Scientist: The target is the bacterial protein YjdM: MSTLPPCPKCHSEFTYEDGGVYICPECAHEWSTQAAAPAETAERVYRDSAGNVLQDGDTVTVIKDLKLKGSAGVIKMGTKVKNIRLVDSDHDIDCKIDGLGAMSLKSEFVKKV

The starting nanobody, numbered sequentially along its chain, is: QVQLQESGGGLVQAGGSLRLSCAASRSLSDIDEMNWYRQPPGMQRELVATITNEGVLFYADSVKGRFTISRDRARNTVYLQMNSLKPEDTGVYYCNALVRITGSDDTVGYWGQGTQVTVSS

Structure prediction before any mutation:
């Protein structure tokens, strides 16, 4: 187990971490050390199939034919998808595709233009 | 391609009931699962209920015992029966269909336009 820093006030070694702060049970001192951890409000980073960072509003293209079950058709390679929205779900991208309507796709199936 | 059309939303008083419908342009047997989501004002869209092609059901904790998802395969339609409605159930309700990519475990999702449900106190 990792060793936590001692309390800066009373030098107790029994410190523990809770909710992004260190807490000393001996003197009840609470502190946050250097900002080594990113802020909890930082957004998830989304990358396309080539590793490019994606942002809301980006335009992407589909990198391969996505043949759908049954007679639902094919989403063709090269299909342009404008104004994407990134979501924290099993599918990374909410979008509208002309002729297909509102859809969700994984980012691994697209490449940033 | 799959098109989804929701209907049945409206304004209802607390304690009331509504039934939402989602008509699909494809046979439900071609769809891996059908979902109802809702988006409360100013909040993120959240999953409400699921019915898989095999008939497995899921409900969000906030709606268990009050909402029932069902389907009519002959009409390619999925329903959400909403009973004992509360003001916190207010939002835009979306139908969602997951369709498998052939040769893969992955799916693509299709969304309807949404239907407004407003529950007044």
């Amino acid at each position: 187990m990792s060793t936590l820093p001692p309390c800066p006030k009373c030098h107790s070694e029994f410190t523990y971490e809770d909710g992004g702060v260190y807490i000393c049970p001996e003197c009840a001192h609470e502190w946050s050390t250097q900002a080594a951890a990113p802020a909890e409000t930082a957004e998830r980073v989304y990358r396309d199939s080539a590793g490019n960072v994606l942002q809301d509003g980006d335009t992407v293209t589909v990198i391969k034919d996505l043949k759908l079950k049954g007679s639902a058709g094919v989403i063709k390679m090269g299909t342009k998808v404008k104004n994407i929205r990134l979501v924290d779900s099993d599918h990374d991208i909410d979008c509208k595709i002309d002729g297909l309507g509102a859809m969700s796709l994984k980012s691994e199936f697209v490449k940033k233009v | 391609q799959v098109q989804l059309q929701e209907s049945g939303g409206g304004l209802v008083q607390a304690g009331g009931s509504l039934r939402l419908s989602c008509a699909a342009s494809r046979s439900l047997s071609d769809i891996d699962e059908m979902n109802w989501y809702r988006q409360p004002p100013g909040m993120q869209r959240e999953l409400v209920a699921t019915i898989t092609n095999e008939g497995v059901l899921f409900y969000a904790d906030s709606v268990k015992g009050r909402f029932t998802i069902s389907r009519d395969r002959a009409r390619n339609t999925v329903y959400l029966q909403m009973n004992s409605l509360k003001p916190e159930d207010t939002g835009v309700y979306y139908c969602n269909a997951l369709v498998r990519i052939t040769g893969s475990d992955d799916t693509v999702g299709y969304w309807g336009q949404g239907t407004q449900v407003t529950v007044s106190s």

Where do they meet?

Colleague: All structures and effects of mutations here are computed, not measured. The binder's CDR3 and framework W111 form backbone hydrogen bonds with the target's K67–K69 loop and A102–S104 strand. Binder I101, V108 and Y110 cover a hydrophobic patch of target L66, L68, M103, L105 and F109. This design is our first reference.

Scientist: Is binding enhanced by R100E+G109Y?

Colleague: No, predicted binding is essentially unaltered, so the reference stays. Despite the charge reversal, E100 keeps its backbone bond and packing with target K69. Y109 adds packing on target H91 and S104, while binder D106 loses some on target K106.

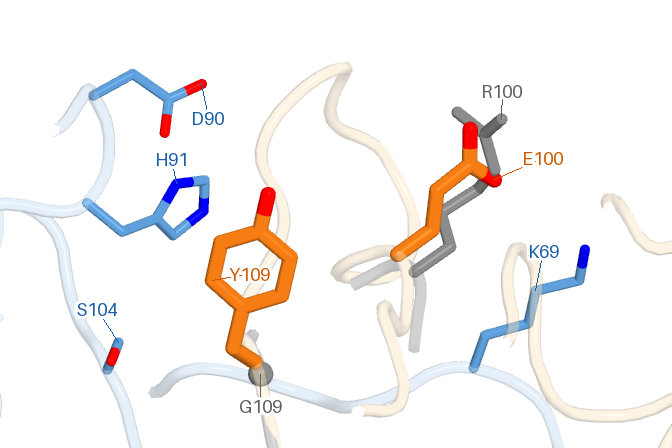
R100E+G109Y by target K69, D90, H91 and S104, with the old binder overlaid, old side chains gray, new ones orange and target residues blue. Dashes in these pictures mark polar contacts in a single prediction; the description keeps to bonds found in a majority of the models.

Scientist: Would you keep L98F+Y110R or drop it?

Colleague: Drop it; predicted binding suffers greatly, with no reliable pose. Binder Y110 rests on target L68 and M103, where a charge may be unwelcome, but enlarging L98 beside target H91 could also be responsible.

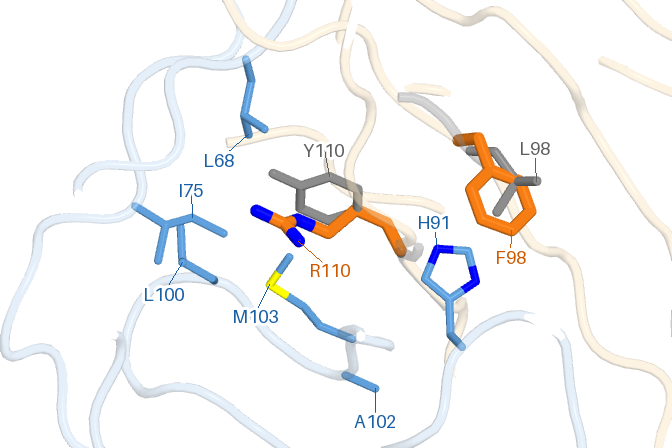
L98F+Y110R overlaid on the reference pose near target L68, H91 and M103.

Scientist: Does D106Y+G109Y make this a weaker binder?

Colleague: Yes, far weaker in the prediction, which cannot place it confidently. Y109 was tolerated alongside R100E, so suspicion falls on Y106. It removes a salt bridge to target K106 and may crowd target F109.

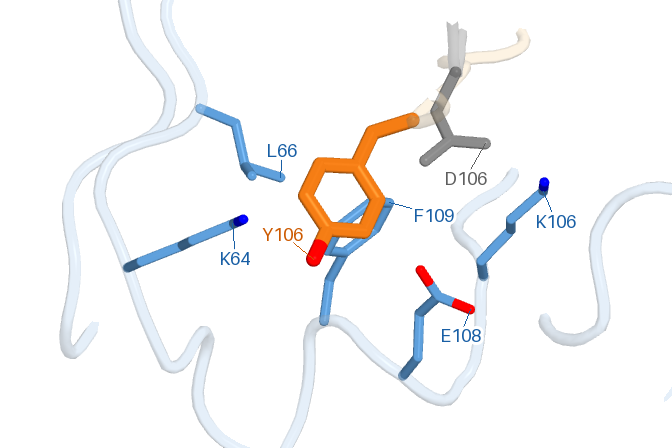
D106Y overlaid on the reference pose near target K106, E108 and F109.

Scientist: What is the impact of R26K+S29G+D30P?

Colleague: Predicted strength decreases sharply, and the pose becomes uncertain. Binder R26 hydrogen-bonds to the backbone of target S71, while S29 and D30 only graze that loop. Glycine and proline might reshape CDR1, though the effects cannot be separated.

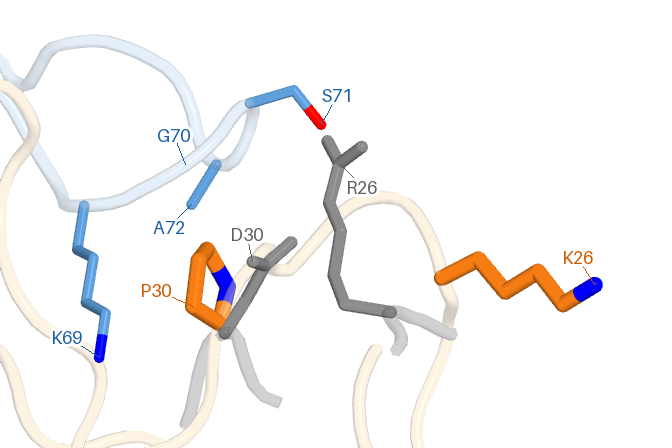
R26K+D30P overlaid on the reference pose beside target K69–A72.

Scientist: Should D30E+T107G be avoided?

Colleague: Yes, predicted binding drops steeply, leaving no dependable pose. Binder D30 makes little contact, but T107 hydrogen-bonds to target H91 through both backbone and side chain. Glycine removes the hydroxyl and may loosen CDR3.

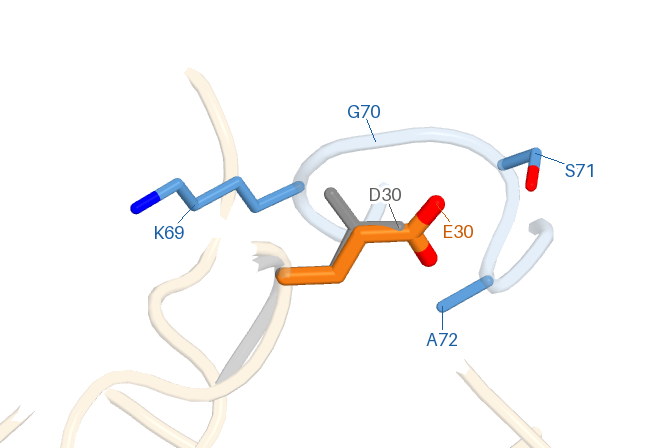
D30E overlaid on the reference pose beside target K69–A72.

Scientist: Does T102V+D106S enhance binding?

Colleague: Yes, binding is predicted to be enhanced, making this the reference. V102 gives up a side-chain hydrogen bond to target K67, keeps the backbone one and adds packing on target L68. S106 loses the salt bridge to target K106, but also the like-charge pairing with target E108. Either mutation could supply the gain.

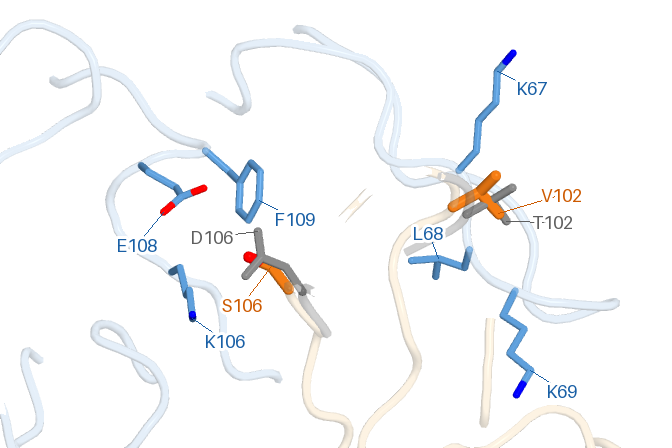
T102V+D106S with target K67, L68, K106, E108 and F109.

Scientist: Keep or drop L98Q+S104W?

Colleague: Drop it; modelled binding is far poorer, without a trustworthy pose. Glutamine puts a polar group where binder L98 packs on target H91. Binder S104 only brushes target F109, and tryptophan may be too large there.

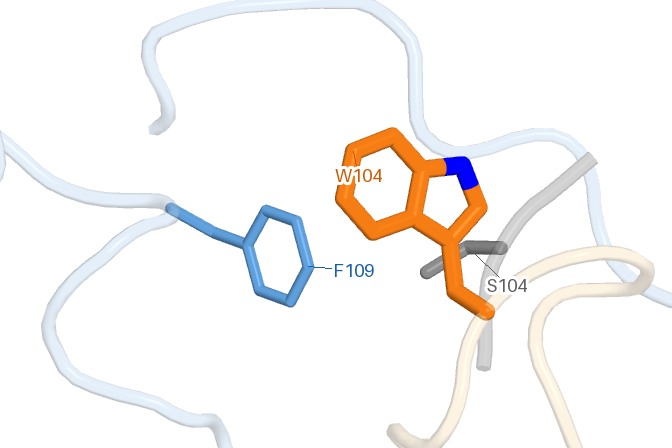
S104W overlaid on the reference pose near target F109.

Scientist: Does S29G+S106Y weaken the binder?

Colleague: Yes, greatly, by prediction, and no clear pose emerges. Binder S106 fits against target K106 and F109. Tyrosine here again accompanies a collapse, suggesting limited room, although S29G also appeared in an earlier one.

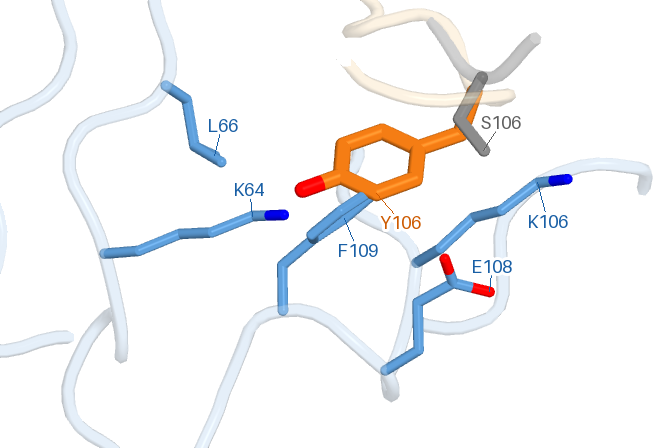
S106Y overlaid on the reference pose near target K106, E108 and F109.

Scientist: How does R26L+V99I affect binding strength?

Colleague: Predicted strength increases, and this becomes the reference. L26 trades arginine's hydrogen bond to target S71 for packing on target A72. I99 packs there too, where valine hardly reached, and binder V2 joins them. A small hydrophobic cluster around that alanine plausibly helps.

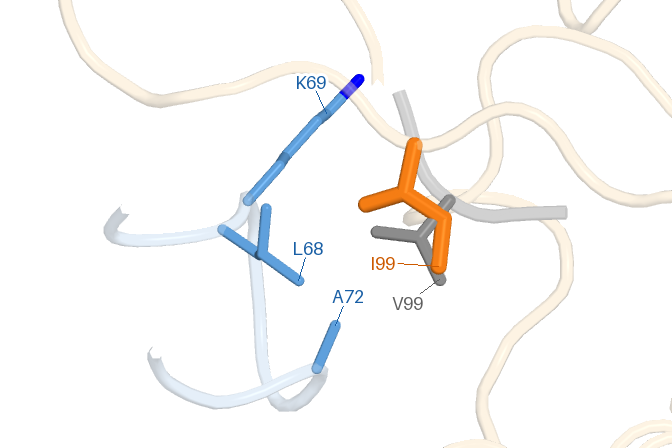
V99I with target L68, K69 and A72.

Scientist: Is L28I+G109H one to avoid?

Colleague: Yes, predicted binding drops. Neither residue at binder position 28 makes steady contact. H109 adds a hydrogen bond to target D90 and packing on target H91 and S104. Losses elsewhere may outweigh that, including binder V102 on target L68 and binder S106 on target K106.

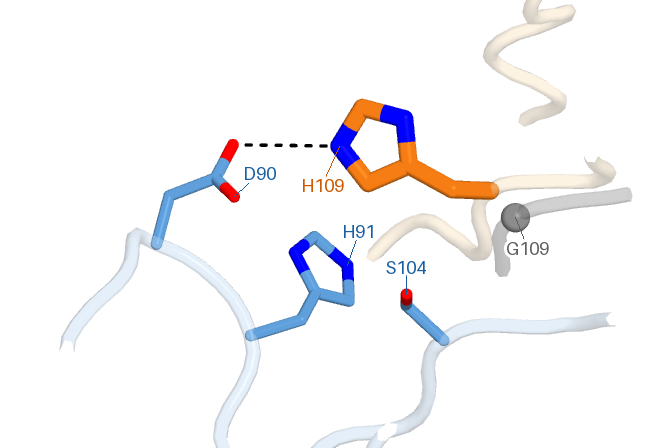
G109H with target D90, H91 and S104.

Scientist: Is binding enhanced by L57T+G109H?

Colleague: No, it is predicted to diminish. Binder position 57, in CDR2, has no steady contact before or after. H109 packs as in the previous design but misses target D90, while binder S106 and V108 lose packing on target K106 and I75, respectively.

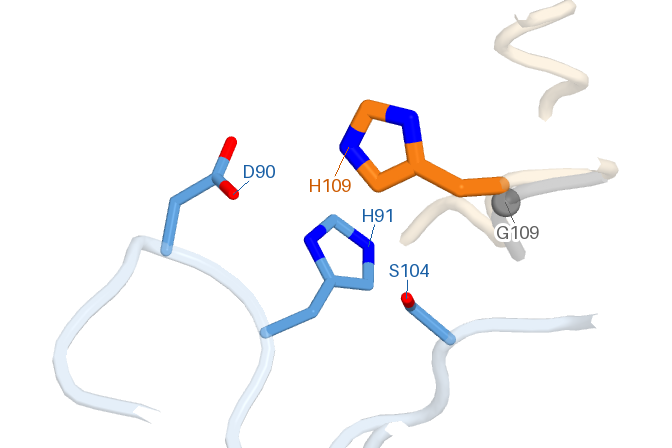
G109H with target D90, H91 and S104.

Scientist: Would you keep D30Y+G109L?

Colleague: No; predicted binding suffers. Y30 packs on target G70 just as aspartate does. L109 adds packing on target H91 and S104, and binder S106 swaps packing on target K106 for a hydrogen bond. However, binder V102 and V108 lose hydrophobic contacts, so filling position 109 may shift CDR3.

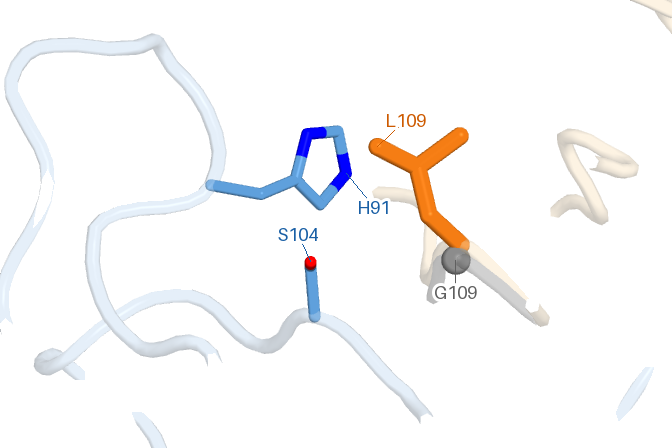
G109L with target H91 and S104.

Scientist: Does L98F+G109N make it weaker?

Colleague: Yes, much weaker as modelled, with an unreliable pose. In the reference, binder L98 packs on target H91 and binder G109 bonds to the backbone of target S104. Other replacements at 109 can preserve that bond, so the recurring F98 is the likelier cause.

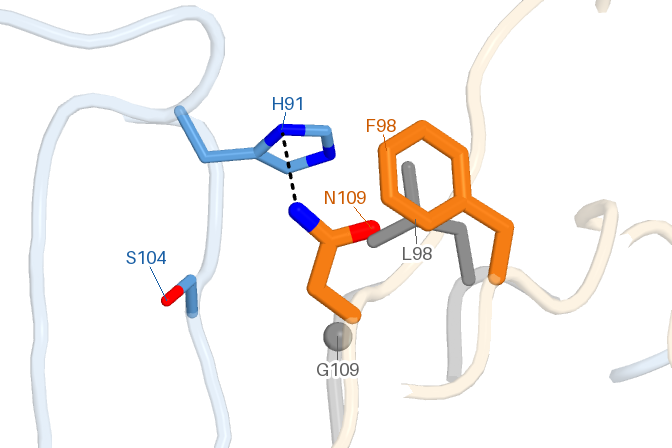
L98F+G109N with target H91 and S104.

Scientist: What does D30E+T107L+Y110N do to binding?

Colleague: Predicted strength falls sharply, with no convincing pose. L107 lacks threonine's hydroxyl for target H91, and N110 removes the ring covering target L68 and M103. Both designs replacing T107 also carry D30E, so the cause remains open.

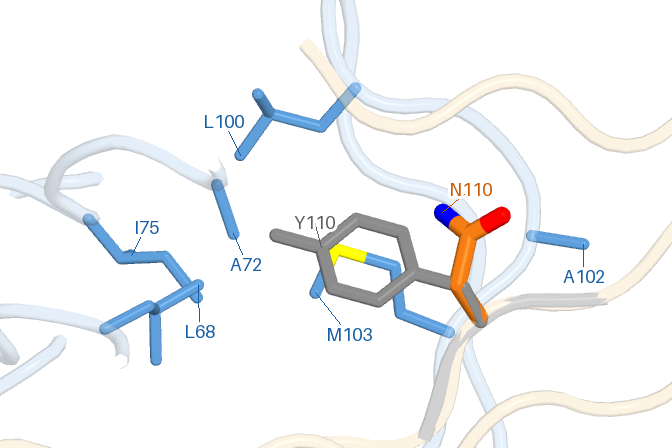
Y110N overlaid on the reference pose near target L68, A102 and M103.

Scientist: Should L98T+R100Y be avoided?

Colleague: Yes, predicted binding drops a long way. T98 no longer rests on target H91. Y100 keeps the backbone bond to target K69 but loses the packing, and binder V102 loses target L68. Larger, polar and smaller replacements all fare badly at 98, suggesting leucine's shape matters.

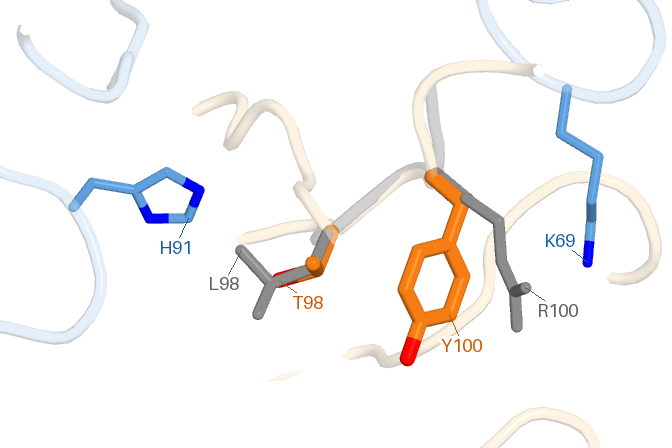
L98T+R100Y with target K69 and H91.

Scientist: Does S104L+G109H+Y110S enhance binding?

Colleague: Yes, the prediction improves, giving a new reference. L104 packs on target F109, which serine only brushed. H109 hydrogen-bonds to target D90 and packs on target H91 and S104. S110 gives up tyrosine's packing, and binder D32 loses its salt bridge to target K69, but binder Q1 and V2 gain backbone bonds to target S71 and A72. G109H appeared in weaker designs too, so its company seems to matter.

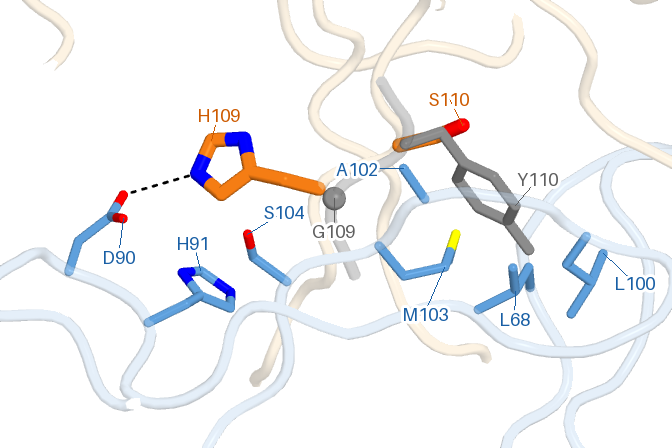
G109H+Y110S with target L68, D90, H91, M103 and S104.

Scientist: Which design is best overall?

Colleague: That one, carrying R26L+V99I+T102V+S104L+D106S+G109H+Y110S. Its interface is confidently modelled, and its predicted binding far exceeds the start's: QVQLQESGGGLVQAGGSLRLSCAASLSLSDIDEMNWYRQPPGMQRELVATITNEGVLFYADSVKGRFTISRDRARNTVYLQMNSLKPEDTGVYYCNALIRIVGLDSTVHSWGQGTQVTVSS

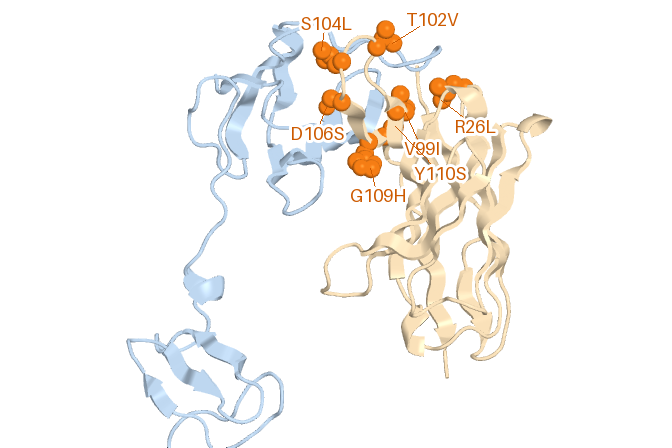
The final complex, target pale blue and binder pale orange, with side chains that differ from the start as orange spheres.

Scientist: What does this target want from a binder?

Colleague: The predictions favor backbone pairing: binder 100 and 102 with target K69 and K67, and binder 109 and 111 with target S104 and A102. Around this they favor aliphatic side chains: binder L26 and I99 on target A72, I101 and L104 on target F109, and V108 on target L68, M103 and L105.

They also favor retaining binder L98 and T107 beside target H91, and a small serine at 106. Histidine at 109 is favored only alongside L104 and S110. Avoid tyrosine at 106, and be wary of tryptophan at 104, arginine or asparagine at 110, and glycine or proline at 29 and 30, though none was tested alone.